The target was the epsilon chain of a bacterial ATP synthase, the rotary enzyme that makes ATP, and the sequence shown may be one domain of it.

Target sequence: MAQSQQLTLSVVTPESSIVTDVAVESIILPGEEGQLTILPGHINFITPLRPGTFAYKVGGEFQIAFLSGGFAQVFNGNVSVLAETLDMAQDLDLAATELSVAEYKRELEALKVGTAEYSALVEKRDFALAKIRTAQKKIH

The binder was a 73-residue minibinder, and its starting sequence served as the first parent sequence.

Starting binder sequence: MTWKEIFLIGYEKLKEFFEVVDEIARENPGITKEQVLEAASRLFDLTVEAVKNGRAGLLDLSREDIEEIFREL

Computed backbone of the complex, before any changes:
């Protein structure tokens, strides 16, 4: 008999298969429209992932990482993640990233809103801000 | 072929698969959203299998091959 209330996680990156079929209590994914929380019994879906916080809970503790992009599937309690890059929160360089954000903000002041150059720099700033949130272990 | 190379092939193939699935669904109004998800899920599973096992050749699918998945659903 299948146990449909079990939640498992597999994560694959270009560096390795990080986890395979690990039983987890919950998963947090950075979906296109915001943070997604996956619990046992979640409906099936597939989604692209945006730069943001990826986390999973095992034994009452969250493992927290920054995910630059990818895809996730939820299918009958099995979650599979293909991640472009994945960096554990403790390995992120918060000070360097904060300096980058300050630099991007200053550069944006010299650009016209609505240009492709402005939009590209906004994306770089937002990417760096997402790293900062992850490094500070803030889950929204 | 290295693990990284296989992963990158699979990742790009998955993007292509989803684009083709969406195109087929747009061209065929009788295809339900549930059928789209099922087809996409099979392609996702195939991609993960190919990457995990170093078998990029499993991802050599044409549009016709993907249309066949819908016919089986």
């Amino acid at each position: 008999m299948a146990q449909s209330q079990q939640l498992t996680l597999s994560v694959v990156t270009p560096e390795s298969s990080i986890v395979t079929d690990v039983a987890v209590e919950s998963i947090i994914l950075p979906g296109e429209e915001g943070q997604l929380t996956i619990l046992p019994g979640h409906i099936n879906f597939i989604t692209p992932l945006r730069p943001g916080t990826f986390a999973y809970k095992v034994g009452g503790e969250f493992q927290i990482a920054f995910l630059s992009g990818g895809f996730a599937q939820v299918f009958n309690g099995n979650v599979s993640v293909l991640a472009e890059t994945l960096d554990m929160a403790q390995d992120l360089d918060l000070a360097a990233t904060e300096l980058s954000v300050a630099e991007y903000k200053r550069e944006l002041e010299a650009l016209k809103v609505g240009t492709a150059e402005y939009s590209a720099l906004v994306e770089k700033r937002d990417f760096a801000l997402a790293k900062i949130r992850t490094a500070q272990k803030k889950i929204h | 072929m290295t693990w990284k190379e296989i992963f990158l092939i699979g990742y790009e193939k998955l993007k292509e698969f989803f684009e083709v699935v969406d195109e087929i669904a747009r061209e065929n109004p009788g295809i339900t959203k549930e059928q789209v998800l099922e087809a996409a899920s099979r392609l996702f599973d195939l991609t993960v299998e190919a990457v995990k096992n170093g078998r990029a050749g499993l991802l050599d699918l044409s549009r016709e091959d993907i249309e066949e998945i819908f016919r089986e659903l």

Everything below, from the structures to the verdicts on binding, was computed, and nothing was measured in a laboratory.

The site on the target was made mostly of strands, with a few loop residues at its edges. Three regions mattered. The first was a stretch around the target's Val12, Thr13, Pro14 and Glu15. The second was an apolar patch formed by the target's Ile46, Phe71, Ala72 and Leu82, with the polar Gln73 and Ser80 beside it. The third was an edge where the target's Gly70 lay near the acidic Glu84.

The binder covered this surface with two helices. On helix 1, the binder's Trp3, Lys4 and Phe7 lay over the Val12 to Glu15 stretch, Tyr11 reached Gly70 and Glu84, and Leu14, Lys15 and Phe18 lay against Phe71. On helix 2, the binder's Leu37 covered the target's Asn44, Phe45 and Ile46, Ser41 and Asp45 hydrogen-bonded to Gln73, and Phe44 sat in the middle of the apolar patch. Lys52 rested on Val12. Each candidate below was compared with the parent sequence of the moment, which was replaced only when a candidate was predicted to do better.

The first candidate carried F18Y, on helix 1. Per the run, F18Y appeared to compromise binding, by a plain margin. In the parent sequence, the binder's Phe18 packed against the target's Ile46 and Phe71, and Tyr18 kept both contacts. What disappeared was a neighbor's contact, that of the binder's Phe44 with Ile46. A likely reason is that the added hydroxyl was a poor fit for an apolar surface. The parent sequence stayed as it was.

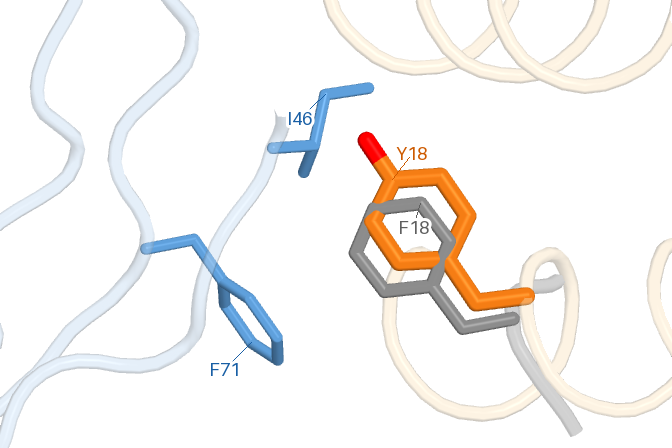
Close-up of F18Y with the target's Ile46 and Phe71 in blue, the old side chain in gray and the new one in orange. Here and below, any dashes link polar atoms that lie close in one sampled model; the text counts only contacts that most of the models share.

The next candidate joined two helix 1 mutations, K4R + L8F. For this variant, the interface with the target was predicted to bind far better. The binder's Lys4 had packed on the target's Pro14; Arg4 kept that contact and added a salt bridge with Glu15. Leu8 had made no steady contact, whereas Phe8 packed on Pro14. More charge pairing and more apolar contact both plausibly helped, but the mutations came together, so neither can take the credit alone. This double mutant became the parent sequence.

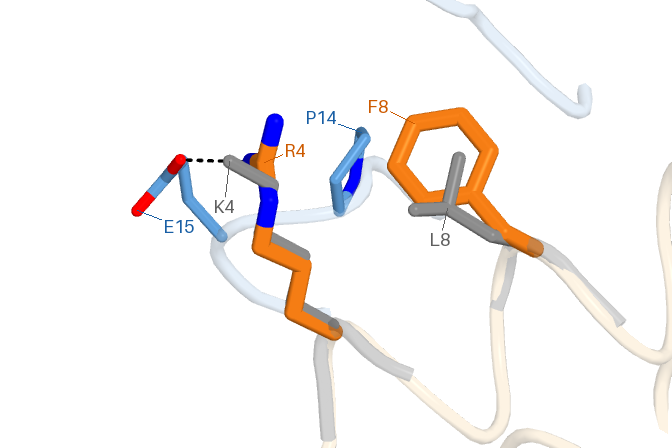
Close-up of K4R + L8F with the target's Pro14 and Glu15.

The third candidate combined L14F on helix 1 with E38M on helix 2. If L14F + E38M is made, binding to the target is likely to be far poorer. In the parent sequence, the binder's Leu14 packed on the target's Phe71, while Glu38 only grazed Phe75. The model gave no reliable placement for the variant, so its new contacts cannot be read. A larger ring at position 14 may have been hard to accommodate, but the pair does not show which mutation did the harm. The parent sequence was kept.

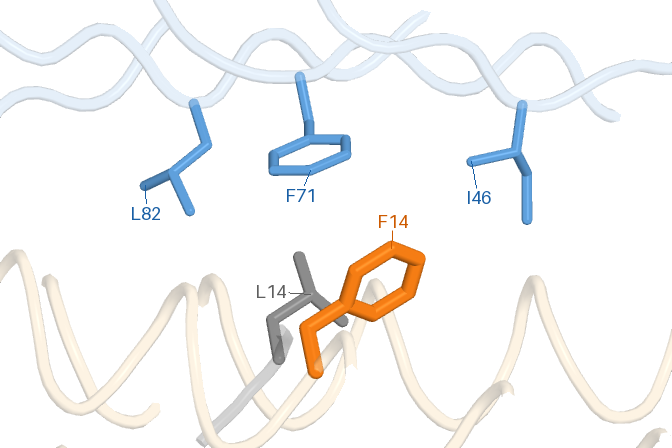
Close-up of L14F with the target's Ile46, Phe71 and Leu82.

Then came R4Y + F7W, two neighbors on helix 1. Per the run, the pair appeared to compromise binding severely. Tyr4 still packed on the target's Pro14 and gained a hydrogen bond to Glu84, but the salt bridge with Glu15 was gone. Trp7 kept most of the old Phe7 contacts, lost Val12, and added Glu84 and a hydrogen bond to the backbone of Ala83. Around them, the binder's Trp3 lost Ser17, Phe8 lost Pro14, and Tyr11 lost its hydrogen bond to the backbone of Gly70. The new bonds apparently did not repay these losses. The parent sequence did not change.

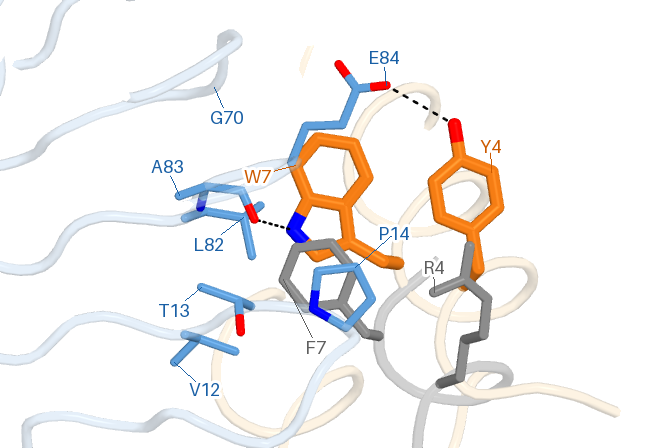
Close-up of R4Y + F7W with the target's Val12, Thr13, Pro14, Gly70, Leu82, Ala83 and Glu84.

F18V + A40F moved bulk from helix 1 to helix 2. For this variant, the interface with the target was predicted to bind far worse. The binder's Phe18 had packed on the target's Ile46 and Phe71; the smaller Val18 only brushed Phe71. Phe40 did reach both target residues, where Ala40 had barely met Ile46. The same patch was therefore still covered, but from another position, and that seems to have been no substitute. The two effects cannot be separated. The parent sequence stood.

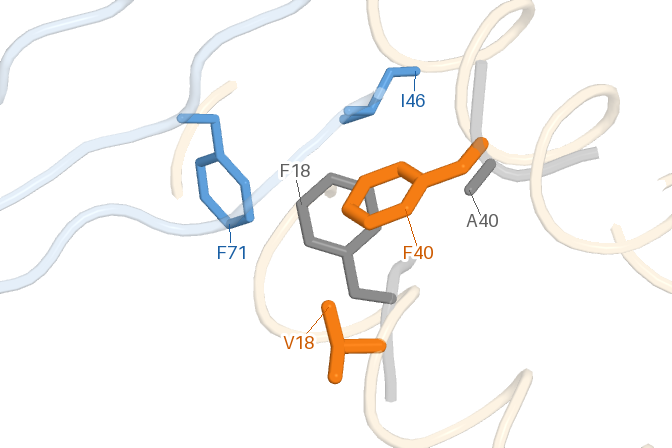
Close-up of F18V + A40F with the target's Ile46 and Phe71, the old binder laid onto the new pose.

The following candidate tested F7W by itself. If F7W is made, binding to the target is likely to be poorer, by a plain margin. Trp7 held all five of Phe7's contacts, on the target's Val12, Thr13, Pro14, Leu82 and Ala83, and added Glu84 and a hydrogen bond to the backbone of Val12. Yet the binder's Tyr11 lost its hydrogen bonds to Glu84 and to the backbone of Gly70. The larger indole probably crowded out Tyr11's interactions at that edge. The mutation was not carried forward.

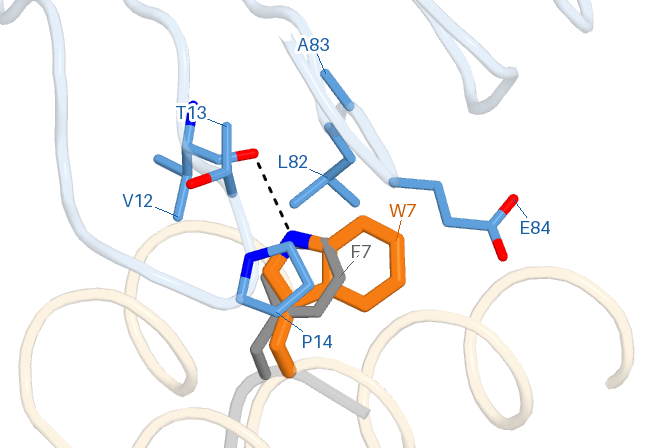
Close-up of F7W with the target's Val12, Thr13, Pro14, Leu82, Ala83 and Glu84.

R4N + K52D altered one charged residue on each helix. Per the run, this combination appeared to compromise binding severely. Asn4 was too short and uncharged to replace Arg4: it only skimmed the target's Pro14 and Glu15, and the salt bridge was lost. Asp52 made no steady contact, whereas Lys52 had packed on Val12. Loss of reach at both positions is a reasonable explanation, though the share of each is unknown. The parent sequence was retained.

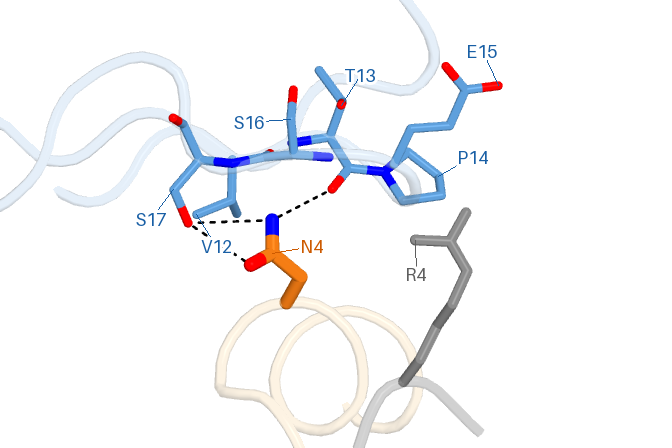
Close-up of R4N with the target's Val12, Thr13, Pro14, Glu15, Ser16 and Ser17, the old binder laid onto the new pose.

R4K + F44I came next. For this variant, the interface with the target was predicted to bind far worse. Lys4 preserved both the packing on the target's Pro14 and the salt bridge with Glu15. At position 44, however, Phe had touched Ile46, Phe71, Ala72, Gln73, Ser80 and Leu82, and Ile44 kept only Ile46, Gln73 and Leu82. The smaller side chain probably left part of the patch uncovered. Still, the binder's Trp3 and Tyr11 also lost hydrogen bonds, and the mutations were not tested apart. The parent sequence remained.

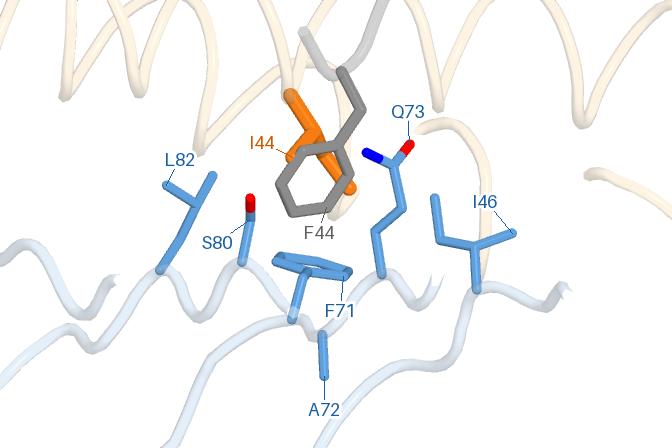
Close-up of F44I with the target's Ile46, Phe71, Ala72, Gln73, Ser80 and Leu82.

Y11R was a single mutation on helix 1. If Y11R is made, binding to the target is likely to be far poorer. The binder's Tyr11 had packed on the target's Gly70, Phe71 and Glu84, with hydrogen bonds to Glu84 and to the backbone of Gly70. Arg11 kept only the packing on Phe71. On charge alone, arginine near Glu84 looks attractive, but no salt bridge appeared in the model. The loss of tyrosine's combined ring and hydroxyl contacts is the likely cause. The parent sequence was unchanged.

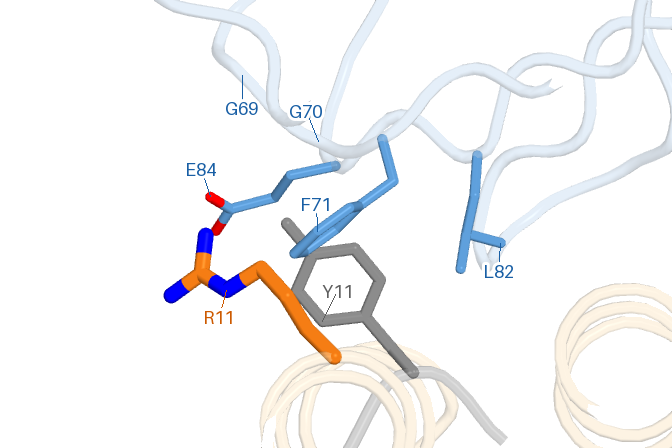
Close-up of Y11R with the target's Gly69, Gly70, Phe71, Leu82 and Glu84.

The next candidate made one change on helix 2, T47V. Per the run, T47V appeared to boost binding, by a plain margin. Its own contact hardly altered: both Thr47 and Val47 only just met the target's Leu82. Elsewhere, the binder's Val51 now packed on Val12. Exchanging a hydroxyl for a methyl may suit this apolar neighborhood, but the contacts explain the gain only in part. T47V joined K4R + L8F in the parent sequence.

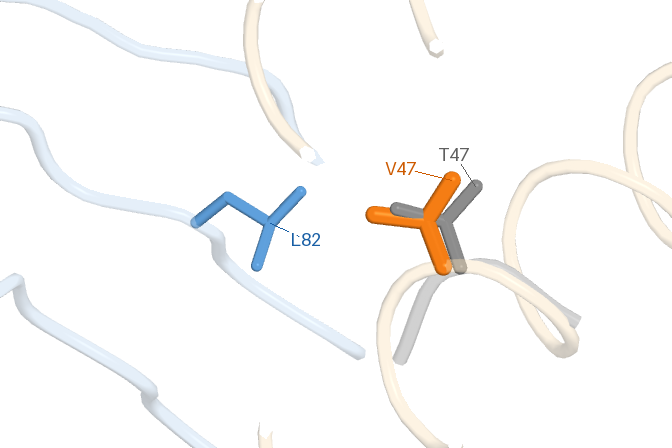
Close-up of T47V with the target's Leu82.

R4W + F8Y returned to the start of helix 1. For this variant, the interface with the target was predicted to bind far worse. Trp4 and Tyr8 both still packed on the target's Pro14, and the binder's Trp3 gained a hydrogen bond to the backbone of Pro14. What was missing was Arg4's salt bridge with Glu15. An uncharged ring cannot supply that pairing, which probably contributed, although F8Y may have added to the damage. The parent sequence was kept.

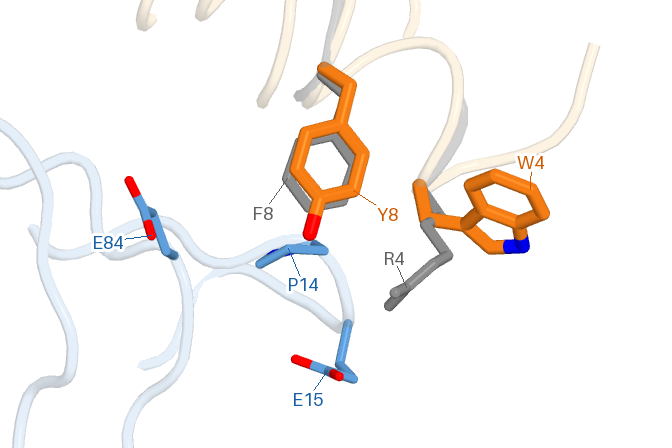
Close-up of R4W + F8Y with the target's Pro14, Glu15 and Glu84.

L14Q + E38K changed one residue on each helix. If L14Q + E38K is made, binding to the target is likely to be far poorer. In the parent sequence, the binder's Leu14 packed on the target's Phe71 and Glu38 packed on Phe75. The variant's placement was too uncertain for its contacts to be described. A polar glutamine is a doubtful partner for Phe71, but the role of E38K remains open. Neither mutation was adopted.

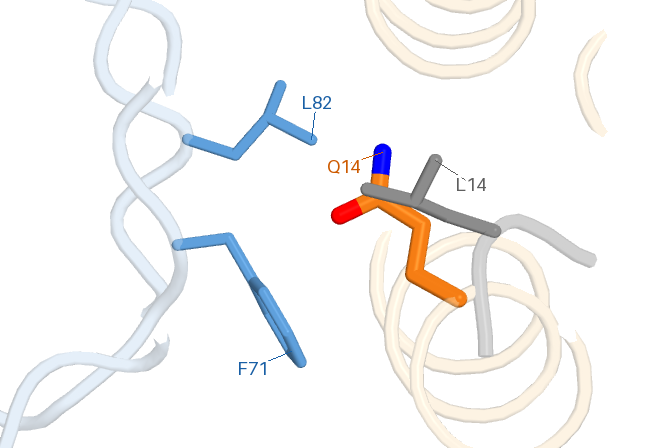
Close-up of L14Q with the target's Phe71 and Leu82.

F8M + F44W altered two aromatic residues. Per the run, the pair appeared to compromise binding severely. Met8 only skimmed the target's Pro14, where Phe8 had packed. Trp44 kept every one of Phe44's contacts, yet the binder's Asp45 lost its hydrogen bond to Gln73 and Val51 lost Val12. The bulkier tryptophan may have disturbed its neighbors, but the contacts do not settle which mutation mattered more. The parent sequence held.

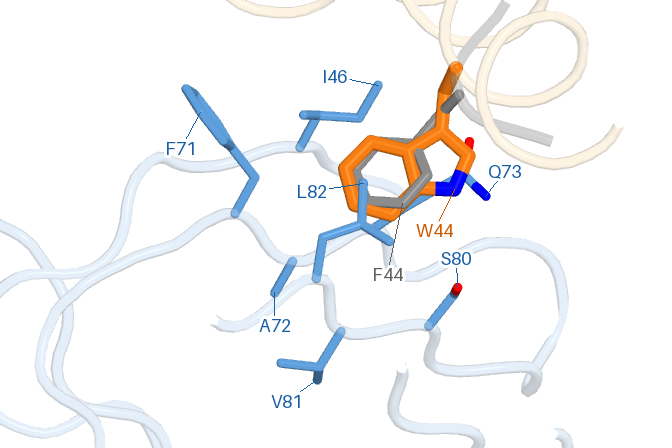
Close-up of F44W with the target's Ile46, Phe71, Ala72, Gln73, Ser80, Val81 and Leu82.

D45N was a single, nearly size-neutral mutation on helix 2. For the D45N variant, the interface with the target was predicted to bind worse, by a plain margin. Asn45 kept the hydrogen bond to the target's Gln73 that Asp45 had made. The one contact lost was that of the binder's Val51 with Val12. Removing the negative charge may have mattered, but the contacts do not show how. Asp45 stayed in the parent sequence.

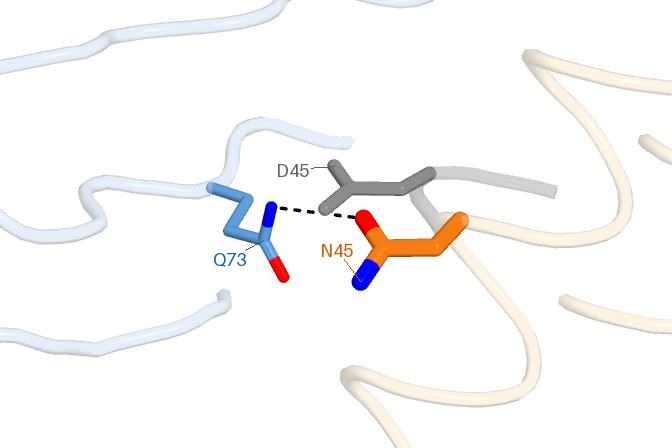
Close-up of D45N with the target's Gln73.

S41T + F44L changed two helix 2 residues facing the same region. If S41T + F44L is made, binding to the target is likely to be far poorer. Thr41 packed on the target's Gln73 but lost Ser41's hydrogen bond to it and the packing on Phe75. Leu44 kept Ile46 and Gln73, losing Phe71, Ala72, Ser80 and Leu82. Leucine probably covered too little of the patch, with S41T as a possible second cause. The parent sequence stayed.

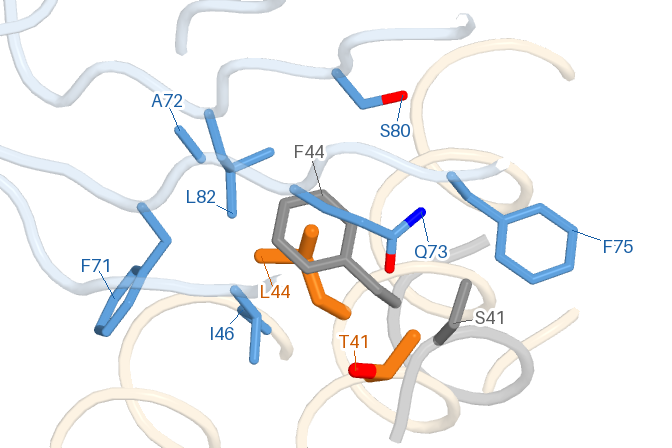
Close-up of S41T + F44L with the target's Ile46, Phe71, Ala72, Gln73, Phe75, Ser80 and Leu82.

The last candidate was F7M + F44S. Per the run, it appeared to compromise binding severely. The binder's Phe7 had packed on the target's Val12, Thr13, Pro14 and Leu82, and Phe44 had covered the central patch. No trustworthy placement emerged for the variant, so its contacts are unknown. Losing two aromatic rings, one of them to a small polar serine, plausibly removed much of the apolar contact. The parent sequence was not replaced.

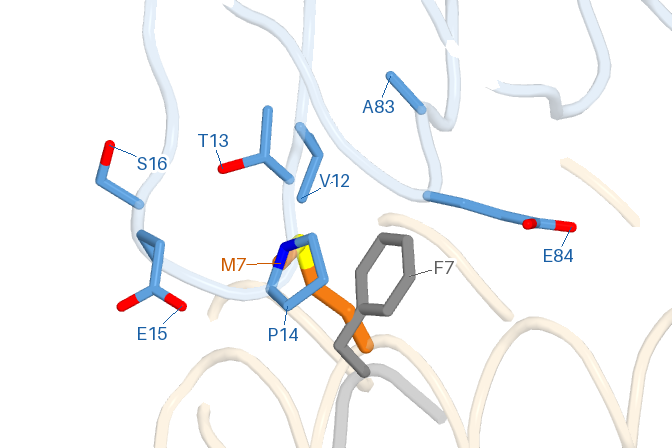
Close-up of F7M with the target's Val12, Thr13, Pro14, Glu15, Ser16, Ala83 and Glu84, the variant laid onto the earlier design's pose.

The best design overall was therefore the start plus K4R, L8F and T47V, predicted to bind far better than the starting sequence.

Final binder sequence: MTWREIFFIGYEKLKEFFEVVDEIARENPGITKEQVLEAASRLFDLVVEAVKNGRAGLLDLSREDIEEIFREL

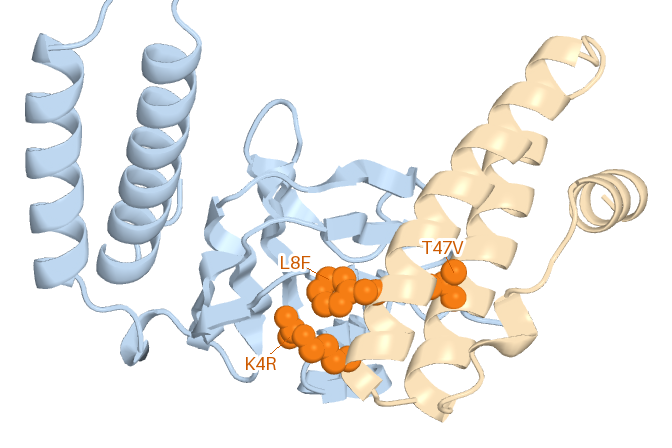
The whole final complex, with the target in pale blue, the binder in pale orange and the side chains that differ from the start as orange spheres.

Taken together, the predictions favored a binder that meets this target with well-sized apolar side chains, framed by a few specific polar contacts. At the center, position 44 favored phenylalanine: Ile, Leu, Ser and Trp all appeared in poorer candidates, though always beside another mutation. Position 18 also favored phenylalanine against the target's Ile46 and Phe71; tyrosine was poorer on its own, and valine was poorer in a pair. Leucine was the best residue tried at position 14, with the same caution about paired mutations.

Near the target's Pro14, position 7 favored phenylalanine, since tryptophan alone was predicted to be worse despite its extra contacts. Position 8 favored an aromatic, apolar phenylalanine, and position 4 a long, positive side chain able to pair with Glu15. Arginine was the choice carried forward there, but no candidate compared it with lysine in isolation. Position 11 called for tyrosine, which served both Gly70 and Glu84. On helix 2, the predictions favored aspartate at 45 and valine at 47, each supported by a single mutation, while serine at 41 and lysine at 52 were best left alone on weaker, paired evidence.

What to avoid follows from this: polar or undersized residues over the apolar patch, loss of the positive charge facing Glu15, and larger rings that gain contacts of their own while costing their neighbors theirs. A longer list of contacts did not guarantee a better prediction.